# Editing an antibody against Pcc1

The target is the transcription factor Pcc1 from Stramenopiles: MSATHPYECDISLAFPEAVDAAYALETLRVDAELQPDKITRTLAVEGTNLVVHFEATEIRLLRAAVSSFYDMGLLVARTLLEFKE

The starting antibody Fv, with VH and VL each numbered sequentially: VH: DVQLQESGPSLVKPSQTLSLTCSVTGDSISRNLWSWIRKFPGNRLEYMGYVFSKTIRKYNPSLKSRISITRDTSKNQYYLDLNSVTTEDTATYYCANSYFDYWGQGTLVTVSA VL: DIVLTQSPATLSVTPGNSVSLSCRASQSVGKNLHWYQQKSHESPRLLIKAASESVSGIPSRFSGSGSGTDFTLSINSVETEDFGMYFCQQIYNFPSTFGGGTKLEIK

A model of the two together, with the target as the first chain:
Amino acid sequence: MSATHPYECDISLAFPEAVDAAYALETLRVDAELQPDKITRTLAVEGTNLVVHFEATEIRLLRAAVSSFYDMGLLVARTLLEFKE
Amino acid sequence: DVQLQESGPSLVKPSQTLSLTCSVTGDSISRNLWSWIRKFPGNRLEYMGYVFSKTIRKYNPSLKSRISITRDTSKNQYYLDLNSVTTEDTATYYCANSYFDYWGQGTLVTVSA
Amino acid sequence: DIVLTQSPATLSVTPGNSVSLSCRASQSVGKNLHWYQQKSHESPRLLIKAASESVSGIPSRFSGSGSGTDFTLSINSVETEDFGMYFCQQIYNFPSTFGGGTKLEIK
């Protein structure tokens, strides 16, 4: 437990293949956090899933980061579906 | 450049807890997912489980409740604890990263009276 | 658990010849399969990821093909340093599983 970042959230996004999850990770990893001293985001691939851990100093920063990540995740998923077809 | 190194005892008595450490350099363990794999005599490999965060960790059901994988981000280490070992747990234990492109050297653990 | 069956268990080959190693999955894993080489007293070395993708630092004589349930690792013009064990691994369903291995030995 971190006293400096008490607000945490874990997200798991499932993909058809591990390479899709890896592509999503590389695409989303380049997105820089606006307030890196107040919120951190960690991404990794587990099998065919992209797993994400957020830690934040304030709940509203956590909510904004999660919402932004969800929006970007949808964009990445649509891009993958278009290129596969 | 990422490097992983297993450490711990080479001999454990039956019914004891096998405890191993994986030391990671060249990457922060807080930024990745980290695994334990073992290789039995006879060249059979078994994926044991992983740790990613305080709440995201997953273990092979074959190990039931005997296994725990934890981490210490301040030491850049993660750990394997395997309870109630038997001679069937004799194996070479490896740590590895999420993409399986970096492995430790492996450490042989023998379970014997 | 997804079972991976590797064949043959042992493959004897004269250096310079080409070989193919088989890995069959008990259910479809898509392209979610890795190939490894492991020599005596060494850790596994990733050769091919995602069924057919190359890995940096691996000689081009190694290639992979297949999807679903049937996978092949091909080694063109086998060299003496290629002898050892070869394993496939599925990363589709948890827990990840490995095949029983194919031993590549000198004929």

Nothing here was measured: all structures and effects on binding are a model's predictions.

## Design 1: VH R31S+S53Y, VL N32R

Q: VH Arg31 grazes the target, VH Ser53 hydrogen-bonds to target Asp10, and VL Asn32 bonds to target Ala18's backbone. What happens with serine, tyrosine and arginine in their places?

A: Predicted affinity decreases sharply, and the model cannot place the antibody reliably. Larger side chains may disrupt both hydrogen bonds. The starting sequence remains the working design.

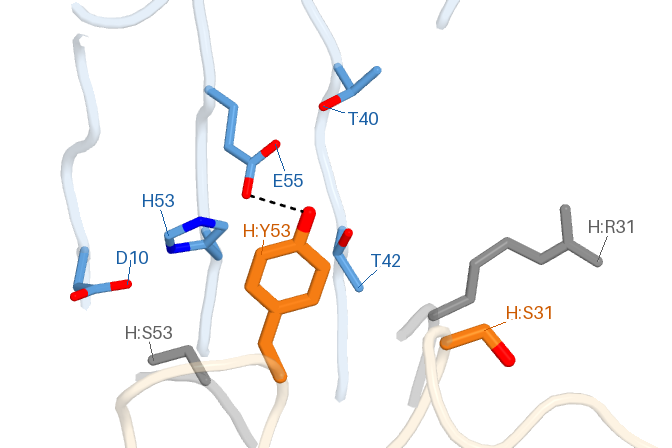
VH S53Y+R31S near target Asp10, Thr42 and His53, with old side chains gray, new ones orange and target residues blue. Each close-up shows one of several predicted models, with close polar atoms joined by dashes; a bond that most other predictions lack is treated as absent in the text.

## Design 2: VH S53L+I56E+S98I, VL Y92T

Q: VH Ser53 and Ile56 meet target Asp10, while VH Ser98 and VL Tyr92 make only light contact. How do these replacements fare?

A: The design is far inferior by the score, has no dependable pose, and is dropped. Leucine cannot donate serine's hydrogen bond, and glutamate may repel target Asp10.

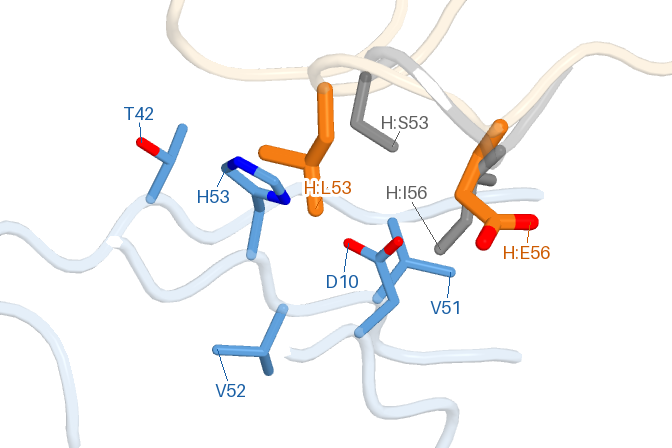
VH S53L+I56E laid onto the earlier pose, near target Asp10, Val51 and His53.

## Design 3: VH S98Y, VL I91L+F94I

Q: VH Ser98 brushes target Val45, VL Ile91 rests against target Ala18, and VL Phe94 skims target Glu46. What does reshaping them do?

A: Predicted affinity decreases, so the working design stands. The pose becomes uncertain, and these mostly faint contacts do not explain why.

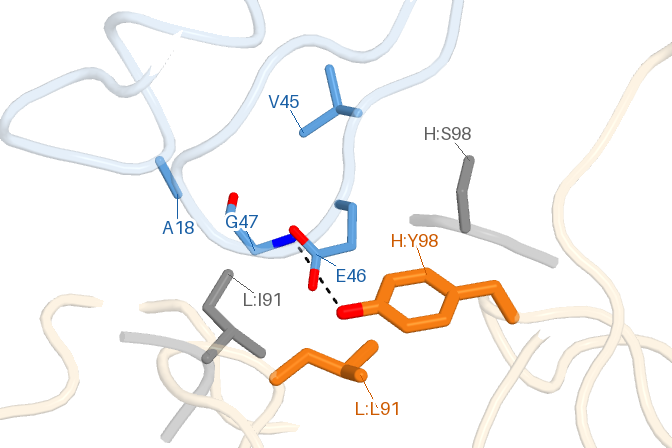
VH S98Y and VL I91L near target Ala18, Val45 and Glu46.

## Design 4: VH R31D+K54R+I56N, VL I91V

Q: VH Arg31 grazes target Thr42 and Leu43, and VH Lys54 forms a salt bridge with target Glu8. VH Ile56 touches target Asp10, and VL Ile91 target Ala18. What follows from changing all four?

A: Predicted affinity increases, making this the working design. VH Arg54 keeps the salt bridge, while the other new residues touch only lightly. Polar asparagine may suit target Asp10's surroundings better than isoleucine, but no edit can be credited alone.

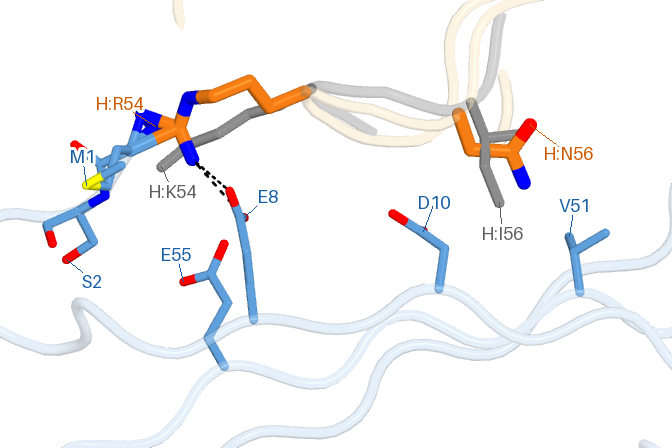
VH K54R+I56N near target Glu8, Asp10 and Val51.

## Design 5: VH S30D+F52L+S98T

Q: VH Ser30 makes a backbone hydrogen bond with target Thr42, and VH Ser98 brushes target Val45. VH Phe52, in CDR-H2, covers the target's strands at Thr42–Ala44 and Val51–His53. How does this trio of edits perform?

A: It is much inferior by the score and is discarded. No reliable complex emerges, perhaps because leucine cannot cover the surface that the flat ring does.

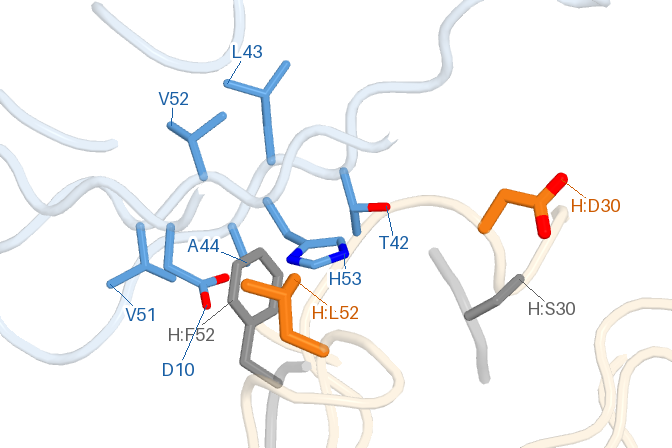
VH F52L+S30D near target Thr42, Ala44, Val51 and His53.

## Design 6: VH N32A+R54V+T55Y

Q: VH Asn32 skims target Thr42, VH Arg54 pairs with target Glu8, and VH Thr55 hydrogen-bonds to target Asp10. What do more hydrophobic residues bring?

A: A large decrease in predicted affinity leaves the working design unchanged. The pose is unresolved. Valine cannot form a salt bridge, and tyrosine probably puts its hydroxyl too far out to replace threonine's.

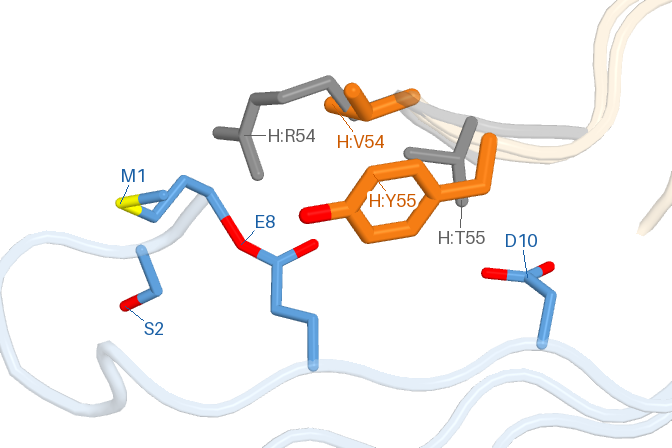
VH R54V+T55Y near target Glu8 and Asp10.

## Design 7: VH L33G, VL K31Y+Y92T

Q: VH Leu33 lies against target Glu46, VL Lys31 against target Glu17, and VL Tyr92 lightly meets target Pro16 and Thr48. Where do these edits lead?

A: Predicted affinity decreases steeply, with no trustworthy pose, and they are set aside. Glycine may leave a gap, while tyrosine removes a positive charge beside an acid.

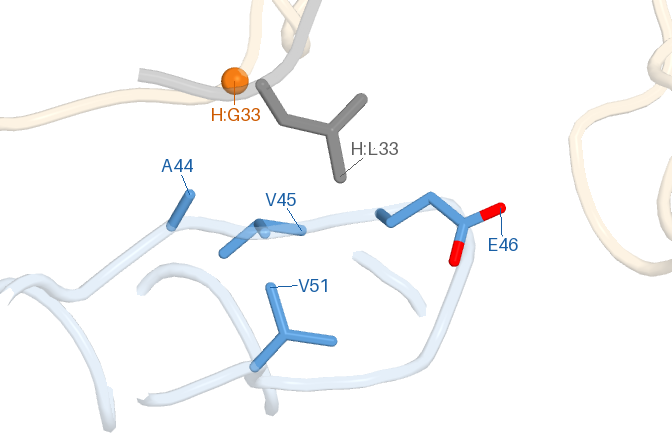
VH L33G near target Val45 and Glu46.

## Design 8: VL G30K+N32D+Y92K

Q: VL Gly30 has no steady contact, VL Asn32 touches target Glu17 and Thr48 and bonds to target Ala18's backbone, and VL Tyr92 grazes target Pro16. What does adding charges do?

A: The result is superior by the score and becomes the working design. VL Lys30 reaches target Glu17, VL Lys31 gains a backbone hydrogen bond with it, and VL Lys92 bonds to target Pro16's backbone. VL Asp32 retains the bond to target Ala18 but sits near Glu17's like charge, which the lysines may offset.

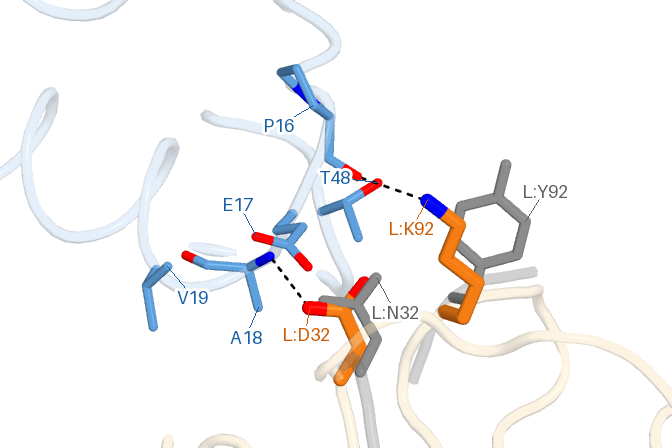
VL N32D+Y92K near target Pro16, Glu17 and Ala18.

## Design 9: VH L33Y+R54S+N56D, VL D32R

Q: VH Leu33, Arg54 and Asn56 meet target Glu46, Glu8 and Asp10 respectively, and VL Asp32 adjoins target Glu17. What comes of rearranging bulk and charge here?

A: Predicted affinity decreases greatly, and the edits are not kept. The model finds no convincing placement. Losing the salt bridge and putting an acid near target Asp10 may both contribute.

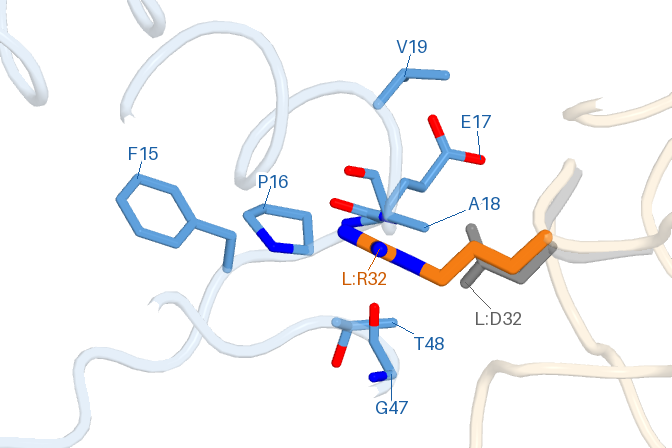
VL D32R laid onto the earlier pose, near target Glu17 and Ala18.

## Design 10: VH L33N+Y50R+S53T+Y99H

Q: VH Leu33 and Tyr50 press against target Glu46, VH Ser53 bonds to target Asp10, and VH Tyr99 leans on target Val45. How do these polar replacements compare?

A: They are far inferior by the score and are dropped. The pose is uncertain. Arginine could pair with target Glu46, but the lost packing may matter more.

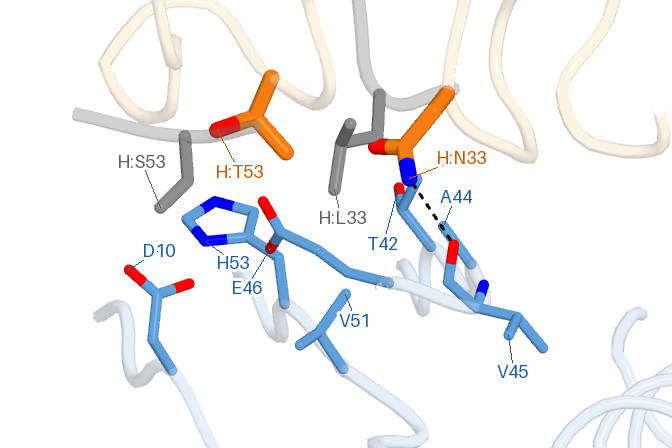
VH L33N+S53T near target Asp10, Glu46 and His53.

## Design 11: VH N56L, VL K30R+D32N

Q: VH Asn56 brushes target Asp10 and Val51, while VL Lys30 and Asp32 contact target Glu17. What happens with leucine, arginine and asparagine?

A: Predicted affinity decreases sharply, so the working design stays. Yet VH Leu56 settles against target Val51, VL Arg30 forms a salt bridge with target Glu17, and VL Asn32 adds hydrogen bonds to target Pro16 and Glu17. VL Lys92 loses its bond to target Pro16, but the contacts do not explain so large a decline.

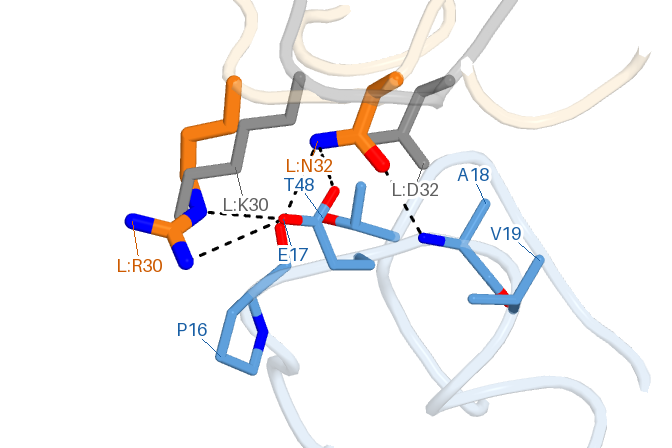
VL D32N+K30R near target Pro16, Glu17 and Ala18.

## Design 12: VH Y50G+R54K, VL D32F+E53L

Q: VH Tyr50 contacts target Glu46, VH Arg54 pairs with target Glu8, VL Asp32 bonds to target Ala18, and VL Glu53 grazes target Val19. What is the effect of replacing them?

A: The design is much inferior by the score, lacks a reliable pose, and is discarded. VH Lys54 made the salt bridge earlier, so the lost tyrosine ring and VL position 32's lost polar group are likelier causes.

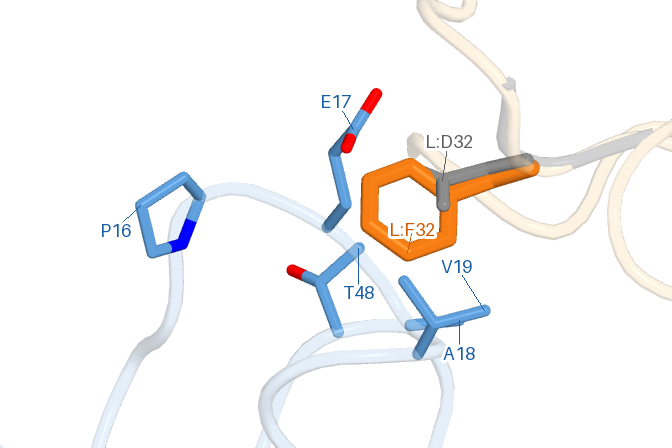
VL D32F laid onto the earlier pose, near target Glu17 and Ala18.

## Design 13: VH F52Y+T55N, VL D32N

Q: VH Phe52 covers the target's strands, VH Thr55 bonds to target Asp10, and VL Asp32 to target Ala18. How do chemically similar residues fare?

A: Predicted affinity decreases heavily, and none is carried forward. The placement is doubtful. VL Asn32 allowed a pose before, suggesting that CDR-H2 has little room for an extra hydroxyl or a shifted hydrogen-bond donor.

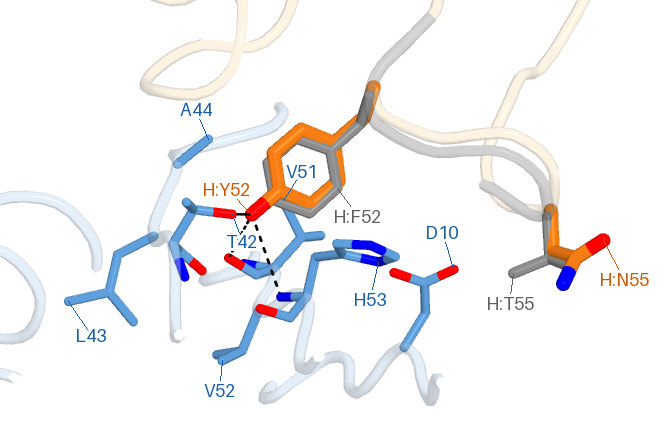
VH F52Y+T55N near target Asp10, Ala44 and His53.

## Design 14: VH L33I+R54H+Y99V, VL D32P

Q: VH Leu33, Arg54 and Tyr99 meet target Glu46, Glu8 and Val45 respectively, and VL Asp32 bonds to target Ala18. What does this combination yield?

A: It is far inferior by the score, with no settled pose, and the working design holds. Mostly neutral histidine probably weakens the salt bridge, valine offers less surface, and proline may distort CDR-L1.

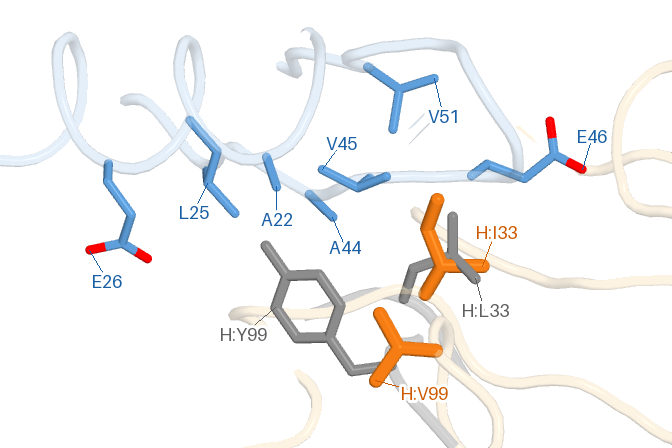
VH L33I+Y99V near target Ala22, Val45 and Glu46.

## Design 15: VH I29V+S30A, VL E53Q

Q: VH Ile29 makes no lasting contact, VH Ser30 has a backbone hydrogen bond with target Thr42, and VL Glu53 skims target Val19. What do these small changes do?

A: Predicted affinity increases, and this becomes the working design. VH Ala30 only grazes target Thr42, the other edited positions keep their roles, and VH Tyr99 now also reaches target Ala22. Design 11 gained that contact too, so the cause remains unclear.

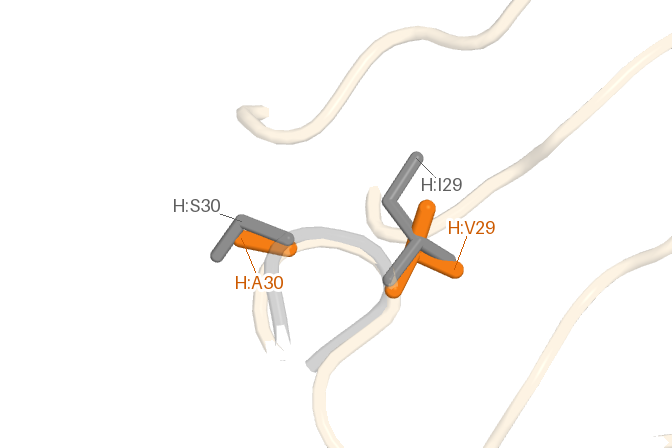
VH S30A+I29V, with no target residue close enough to draw.

## What the predictions favor

Design 15 is the best overall, far superior to the start by the score and with a confidently modelled interface. It carries VH I29V+S30A+R31D+K54R+I56N and VL G30K+N32D+E53Q+I91V+Y92K.

Its sequence: VH: DVQLQESGPSLVKPSQTLSLTCSVTGDSVADNLWSWIRKFPGNRLEYMGYVFSRTNRKYNPSLKSRISITRDTSKNQYYLDLNSVTTEDTATYYCANSYFDYWGQGTLVTVSA VL: DIVLTQSPATLSVTPGNSVSLSCRASQSVKKDLHWYQQKSHESPRLLIKAASQSVSGIPSRFSGSGSGTDFTLSINSVETEDFGMYFCQQVKNFPSTFGGGTKLEIK

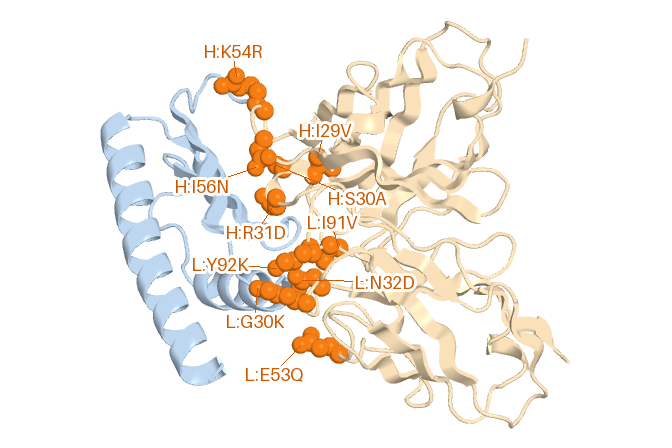
The whole final complex, with the target pale blue, the binder pale orange and side chains that differ from the start as orange spheres.

Because edits came in groups, each position's preference is an inference. On the target's strands, the predictions favor phenylalanine at VH 52, small hydroxyl residues at VH 53 and 55 for target Asp10, and a positive side chain at VH 54 for target Glu8. VH Leu33 and Tyr50 supply packing against target Glu46, as VH Tyr99 does against target Val45 and Ala22.

Around target Pro16–Ala18, they favor lysines at VL 30, 31 and 92, with a short hydrogen-bonding residue at VL 32, here aspartate.

They disfavor bulk at VH 53, VH 55 or VL 32, acids at VH 56, and trimming the residues that pack against the strands. Even conservative edits, or ones that add contacts, can accompany a large decrease in predicted affinity.